Editing a minibinder against an acyltransferase

The target is an acyltransferase from Pseudomonadota, possibly a single domain of it: MVIAGNGLLQIGDGTTINEGCRISAFHDVRIGAGCLFAPGVSVLDIDHRFDARDVPIKDQGYRTAPVVIGDEVWLGANAVVVRGVRIGRGAIVGANSVVTRDVPDYAIVGGVPARLLRMRPE

The starting design is a 66-residue minibinder: EITLKRIGGRKYIRLPSYLVPGYISPDPVDLPMDLDKNDTLIIRNNPYPLSMNSRVIRKIKELLRQ

Predicted structure:
Amino acid sequence: MVIAGNGLLQIGDGTTINEGCRISAFHDVRIGAGCLFAPGVSVLDIDHRFDARDVPIKDQGYRTAPVVIGDEVWLGANAVVVRGVRIGRGAIVGANSVVTRDVPDYAIVGGVPARLLRMRPE
Amino acid sequence: EITLKRIGGRKYIRLPSYLVPGYISPDPVDLPMDLDKNDTLIIRNNPYPLSMNSRVIRKIKELLRQ
Repeated sequence: MVIAGNGLLQIGDGTTINEGCRISAFHDVRIGAGCLFAPGVSVLDIDHRFDARDVPIKDQGYRTAPVVIGDEVWLGANAVVVRGVRIGRGAIVGANSVVTRDVPDYAIVGGVPARLLRMRPE
Repeated sequence: EITLKRIGGRKYIRLPSYLVPGYISPDPVDLPMDLDKNDTLIIRNNPYPLSMNSRVIRKIKELLRQ
């Protein structure tokens, strides 16, 4: 995996991060214990700004917001987690999903953008 | 080789340059890293991209426990 950014990065104990993963931590990226990152997962706590149409996007600067991934989360292959998202404990993110909103504890989400599919059984 | 350095009482992990893509020096890079009571690896204020895998992270955690 490749790690970039001058912010805070935390990786909890027992978390496995497979090949091809990319983590950008320019604000805060906090990853809990016992997580499983399938190959090709991207976690990004930063975006380009784009509000001005008369300025190239590359010249409008950035915005950041923390990403928090709880304990025992499973991120499917090539999933993307964007800035400001909290993923609750025990959640599952389907392969090739783009998570743009908070994910409740033990939720199963998928798609682009990711939506709640169901809750893990009790 | 990945090694532990102590500079002014603070722990640094020395990374060979091949783990720091885009770093144009053959010299290793010393980065402060911490391991908390729950074995959470903590990296803060890192100025470089890092190329790492689970083996590298495990080695870093072993060194930080010393």

All structures and binding outcomes here are computed predictions, and none has been measured.

What does Leu50→Phe + Ser54→Val do to the starting design? The variant is predicted to bind worse. Binder Leu50 originally forms a backbone hydrogen bond with target Ile3, while binder Ser54, in the helix, grazes target Ile17. The edited binder cannot be placed reliably, so its contacts offer no explanation, and both edits are dropped.

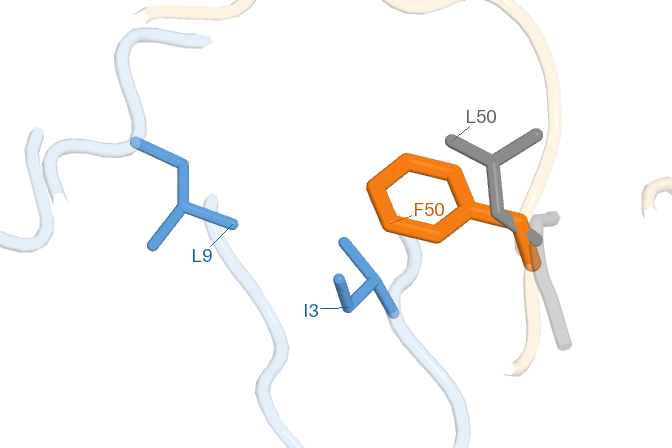
Leu50→Phe is overlaid on the earlier pose near target Ile3 and Leu9, with the old side chain gray, the new one orange and target residues blue. The close-ups each come from a single predicted structure, whose polar contacts are dashed; only those that persist from model to model count as bonds in the text.

How does Leu41→Asn + Met52→Ile fare? It is a far poorer predicted binder than the start. Binder strand residues Leu41 and Met52 pair their backbones with target Ile11 and Met1, respectively, but the variant has no dependable placement. Both new residues can still form backbone bonds, which suggests a side-chain problem at one or both positions.

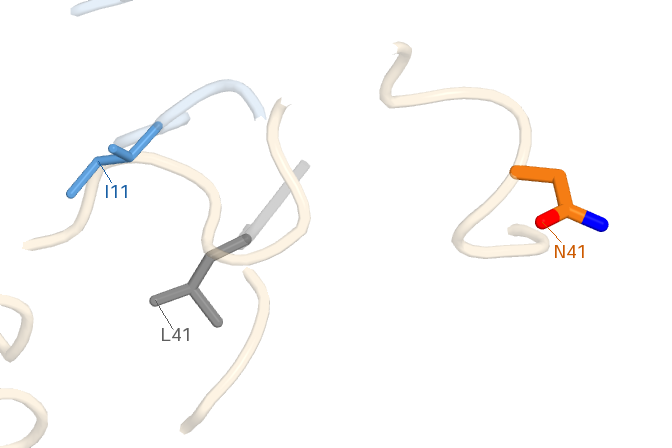
Leu41→Asn is superimposed on the earlier pose beside target Ile11.

What follows from Leu41→Tyr + Ser51→Ile? The pair is predicted to impair binding severely, so the start remains the best design so far. Binder Leu41 bonds to the backbone of target Ile11, and binder Ser51 only brushes target Met1. The new pose is uncertain. Tyrosine may fit the paired strand poorly, though its effect is not isolated.

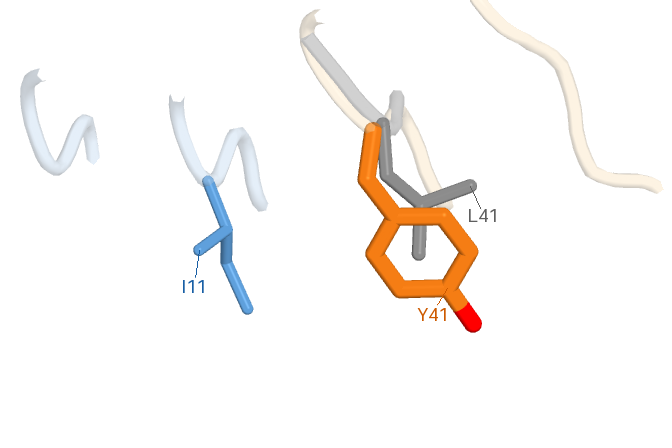
Leu41→Tyr is shown with target Ile11.

What is the effect of Tyr23→Arg? This edit is predicted to improve binding and is carried forward. Position 23 lies in a binder loop, where neither tyrosine nor arginine keeps a consistent contact with the target. An aromatic ring gives way to a flexible, positively charged side chain, but the contacts do not explain the gain.

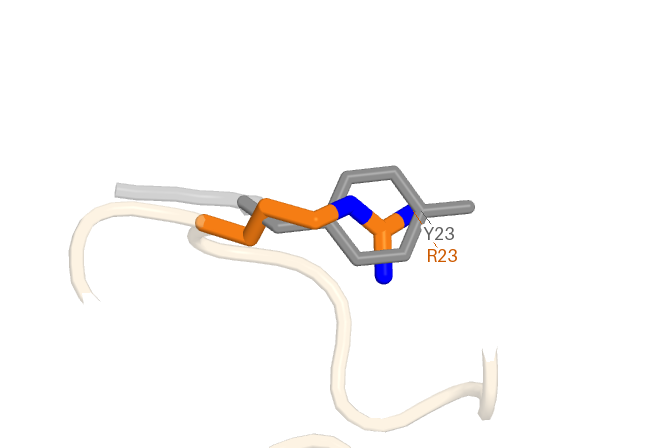
Tyr23→Arg is shown with no target residue near enough to draw.

How does Pro21→Val + Pro49→Ala compare with the best design so far? It is predicted to bind far better, and both loop edits are kept. Binder Val21 rests against target Arg22, where proline had no lasting contact. Binder Ala49 lies against target Ser24, whereas Pro49 only skimmed target Ile3.

The binder also moves. Its Asn45, Leu50 and Met52 give up backbone bonds to target Asn6, Ile3 and Met1, and its Asn46 gains hydrogen bonds to the backbones of target Gly7 and Ala25. Proline restricts backbone shape, so freeing the loops plausibly permits this arrangement, though neither edit can be credited alone.

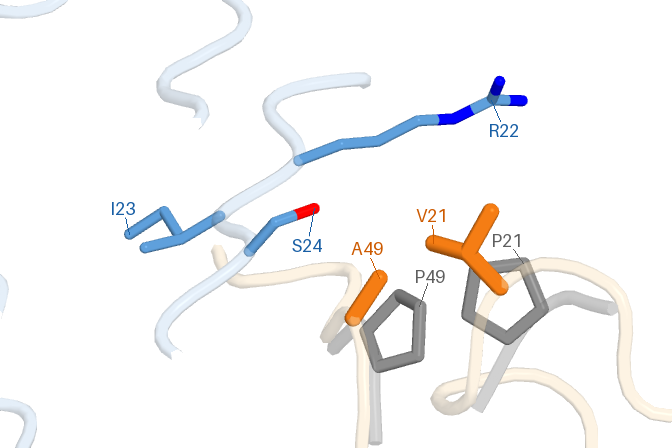
Pro21→Val + Pro49→Ala appears near target Arg22, Ile23 and Ser24, with the old binder overlaid on the new pose.

What happens with Leu41→Phe + Lys61→Tyr? The variant is a much poorer predicted binder and is set aside. Binder Phe41 keeps the backbone bond to target Ile11 and adds packing there. In the binder helix, Tyr61 trades lysine's salt bridge with target Asp13 for packing against it and hydrogen bonds to the target backbone at Ile11 and Asp13. The binder slips back toward its starting contacts, so the local additions apparently do not repay the losses.

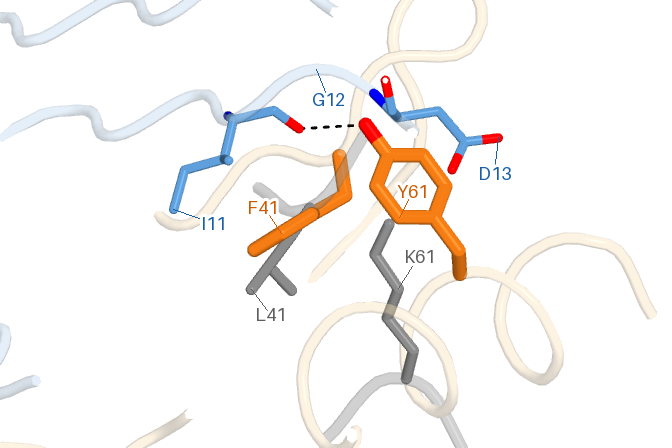
Leu41→Phe + Lys61→Tyr is shown with target Ile11, Gly12 and Asp13.

What comes of Val21→Arg + Ile42→Lys? Predicted binding is about the same, and the edits are not adopted. Binder position 21 still lies against target Arg22, and binder position 42 against target Gln10, although binder Asn46 loses its packing with target Gly7. The long hydrocarbon stems of arginine and lysine may stand in for the branched side chains.

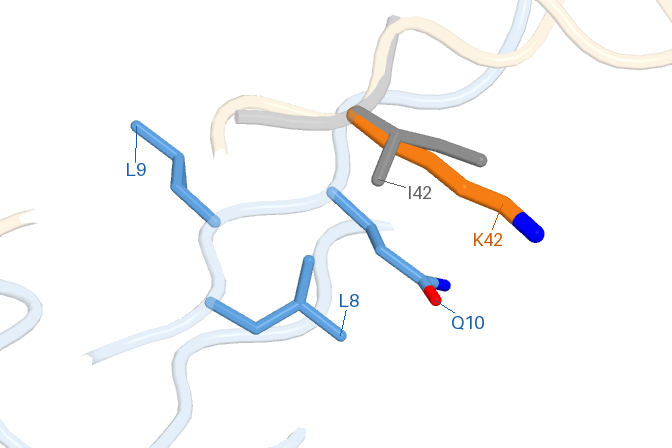
Ile42→Lys is shown beside target Leu8, Leu9 and Gln10.

How does the design respond to Asn38→Asp? Its predicted binding is essentially unchanged, so Asn38 stays. Either residue in this binder loop makes only glancing contact with target Asp13, probably too little for the added negative charge to matter.

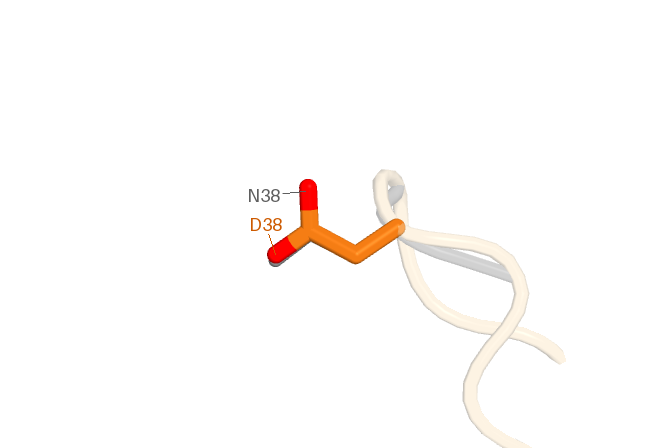
Asn38→Asp appears with no target residue within drawing distance.

What does Arg44→Gly do? It is predicted to impair binding greatly and is discarded. Binder Arg44 lies against target Leu8, whereas glycine merely grazes target Gly7. Binder Asn45 and Asn46 lose their backbone bonds to that target glycine, and several starting contacts return. Removing the side chain probably costs packing and loosens the strand that holds those bonds in line.

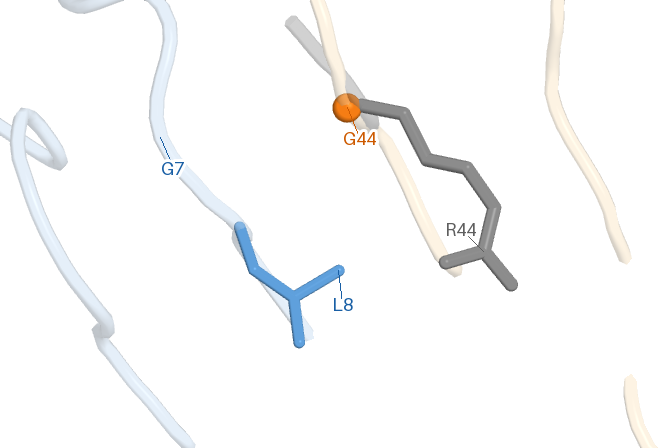
Arg44→Gly is shown with target Gly7 and Leu8.

How does Leu41→Phe fare on its own? The variant is predicted to bind worse, and leucine stays. Binder Phe41 retains the backbone bond with target Ile11 and presses against that residue. However, binder Ile57 loses contact with target Ile11 and Ile17, and binder Asn46 loses its bond to target Ala25. The larger ring seems to gain its contact at the expense of others.

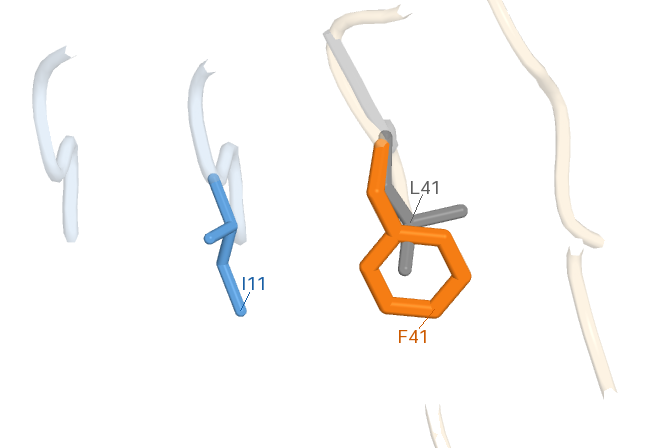
Leu41→Phe is shown next to target Ile11.

What is the result of Val21→Ile + Leu41→Asn? This is a far poorer predicted binder, and neither edit is kept. Beforehand, binder Val21 meets target Arg22 and binder Leu41 pairs with target Ile11; afterward, no trustworthy pose emerges. Both variants containing Asn41 fare badly, hinting that a small polar side chain is unsuitable there, but each carries another edit.

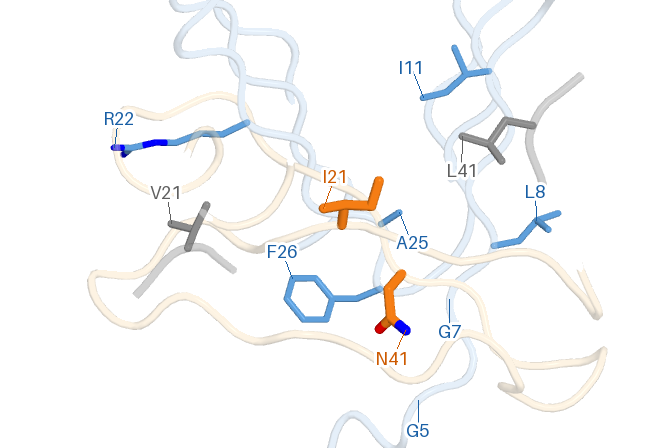
Val21→Ile + Leu41→Asn is overlaid on the earlier pose, with target residues including Leu8, Ile11, Arg22 and Phe26.

What about Leu41→Val + Asn53→Tyr? The variant is predicted to bind much worse and is dropped. Binder Val41 preserves the backbone bond to target Ile11. Binder loop residue Asn53 touches and hydrogen-bonds to target Glu19, while tyrosine finds no stable partner. The binder moves, separating its Val21 from target Arg22 and its Asn46 from target Gly7. Either the shorter valine or the bulky tyrosine could be responsible.

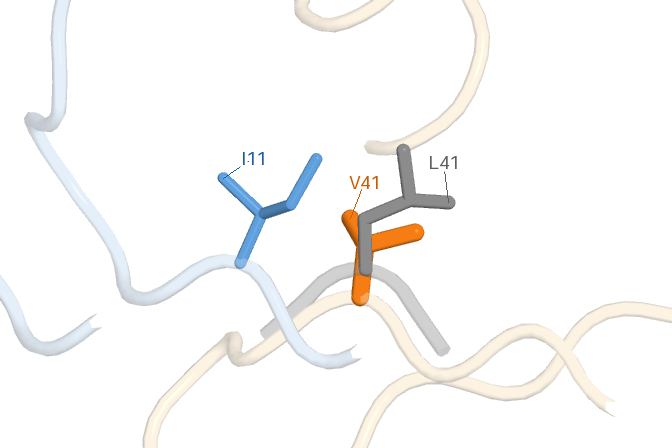
Leu41→Val is shown beside target Ile11.

Where does Asn38→His + Asn53→Arg lead? It gives a far poorer predicted binder, which is not retained. Binder His38, like asparagine, hardly meets target Asp13. Binder Arg53 replaces the hydrogen bond to target Glu19 with a salt bridge, yet the binder reverts toward its starting contacts and loses those of its Val21 and Asn46 with target Arg22 and Gly7. An attractive charge pair apparently does not ensure a better overall fit.

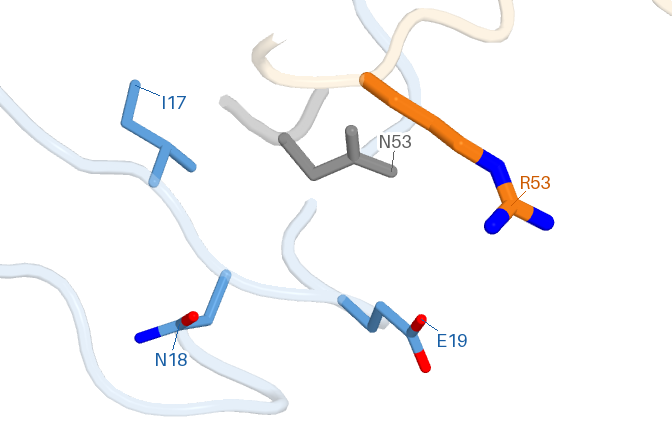
Asn53→Arg is shown with target Ile17, Asn18 and Glu19.

How does Ile43→Leu + Asn46→Gly turn out? These strand edits are predicted to impair binding sharply and are left behind. Binder Leu43 keeps isoleucine's backbone bond and packing with target Leu9. Binder Gly46 loses asparagine's bonds to target Gly7 and Ala25 and only skims target Gly5 and Asn6 as the binder repositions. The contacts point toward position 46, although the edits are not separated.

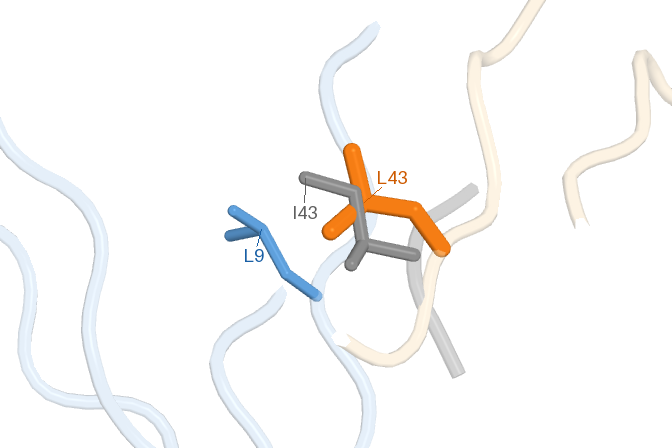
Ile43→Leu is shown against target Leu9.

What happens with Arg44→Asn + Lys61→Thr? The variant is predicted to bind far worse and is set aside. Binder Asn44 still contacts target Leu8, but the short, neutral Thr61 cannot maintain the binder's salt bridge to target Asp13. Several starting backbone bonds reappear. Losing the charge pair is a plausible cause, as with Lys61→Tyr, though a second edit accompanies it each time.

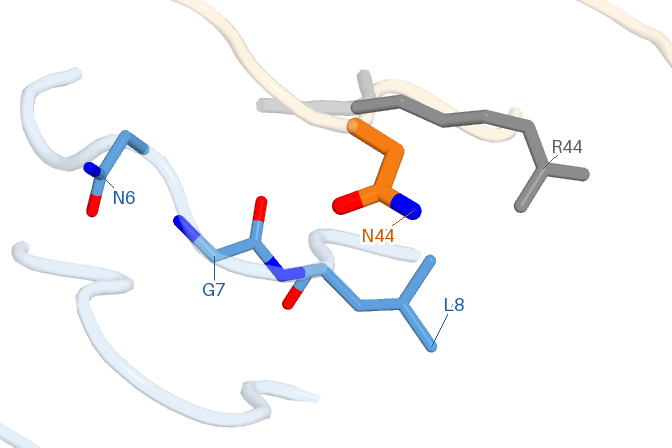
Arg44→Asn is shown near target Asn6, Gly7 and Leu8.

What follows from Ile24→Pro + Pro32→Glu? The variant is a better predicted binder and becomes the best design so far. Neither binder position, 24 in a loop or 32 in a strand, holds a persistent target contact before or after. Binder Met52 and Ile57 even lose packing with target Ile23 and Ile11, respectively, so contacts do not account for the gain. Proline often suits loops better than strands, and the binder's own fold may benefit.

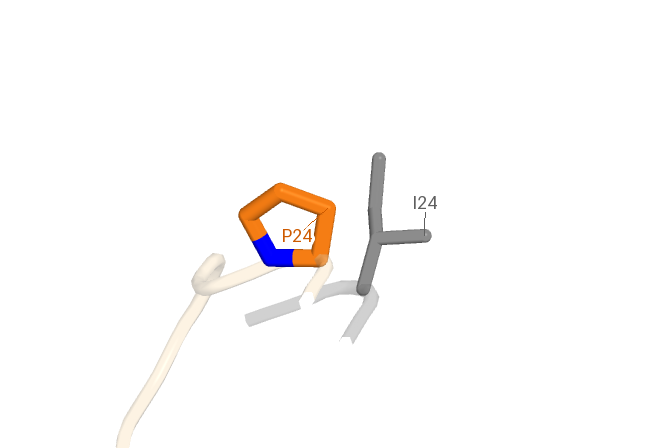
Ile24→Pro is shown with no target residue close enough to include.

What is the effect of Asn53→Asp? Predicted binding stays about level, and Asn53 is retained. Binder Asp53 loses the hydrogen bond to target Glu19 and only brushes it and target Ile17 and Asn18. Meanwhile, binder Ser51 gains a hydrogen bond to the backbone of target Cys21, which may compensate. Losing asparagine's bond is therefore unlikely to explain the Tyr53 and Arg53 variants by itself.

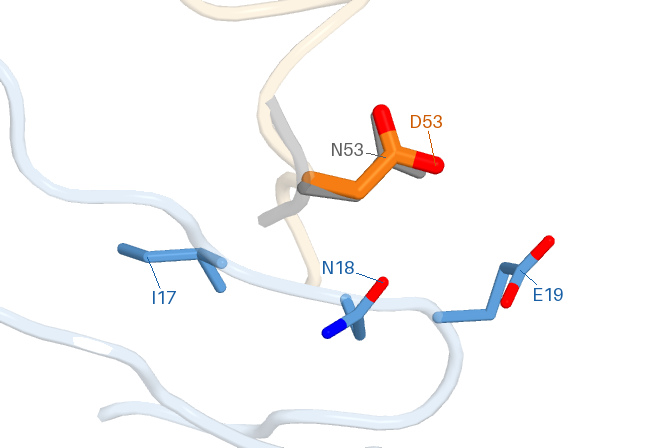
Asn53→Asp is shown beside target Ile17, Asn18 and Glu19.

How does Leu50→Ala fare? It is predicted to bind worse and is not adopted. Binder Leu50 pairs its backbone with target Ile23, whereas Ala50 pairs with target Ile3 in a displaced pose. Binder Val21 moves from target Arg22 to Val2, and binder Asn46 from target Gly7 to Asn6. Although the bond belongs to the backbone, leucine's side chain may help determine where the strand settles.

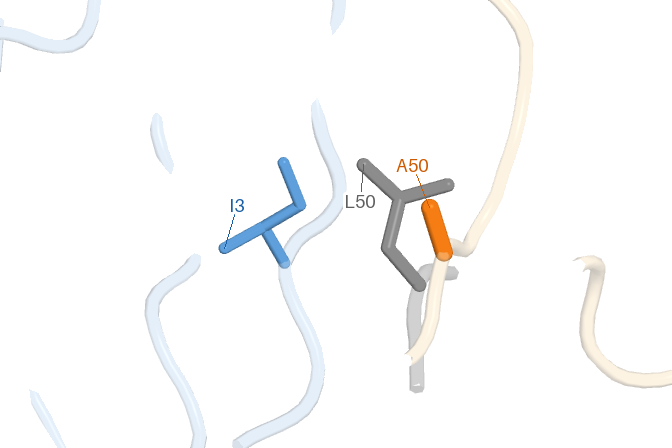
Leu50→Ala appears near target Ile3, with the old binder superimposed on the new pose.

The best design overall carries Pro21→Val + Tyr23→Arg + Ile24→Pro + Pro32→Glu + Pro49→Ala and is predicted to bind far better than the start. Its sequence is: EITLKRIGGRKYIRLPSYLVVGRPSPDPVDLEMDLDKNDTLIIRNNPYALSMNSRVIRKIKELLRQ

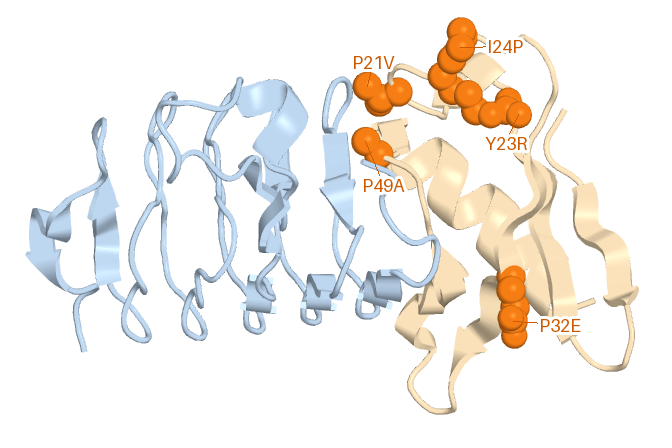
The final complex shows the target in pale blue and the binder in pale orange, with side chains that differ from the start as orange spheres.

Against this target, the predictions favor backbone pairing along two stretches. In the confidently modelled final interface, binder Leu41 and Ile43 pair with target Ile11 and Leu9, and binder Asn45 and Asn46 with target Gly7. Binder Leu50, Met52 and Ser54 pair with target Ile23, Cys21 and Ile17. The binder's helix adds salt bridges from its Arg55 and Lys61 to target Glu19 and Asp13.

On the binder, the predictions favor leucine over phenylalanine at 41, arginine over glycine at 44, and leucine over alanine at 50. Paired edits lend less direct support to asparagine at 46, a positive charge at 61, and valine and alanine in place of the prolines at 21 and 49. Long basic side chains are tolerated together at 21 and 42, as is aspartate at 38 or 53. Away from the interface, Arg23 and the combination of Pro24 and Glu32 are favored. The predictions discourage glycine in the pairing strand, replacing Leu41, and new local contacts that come at the cost of the wider backbone pairing.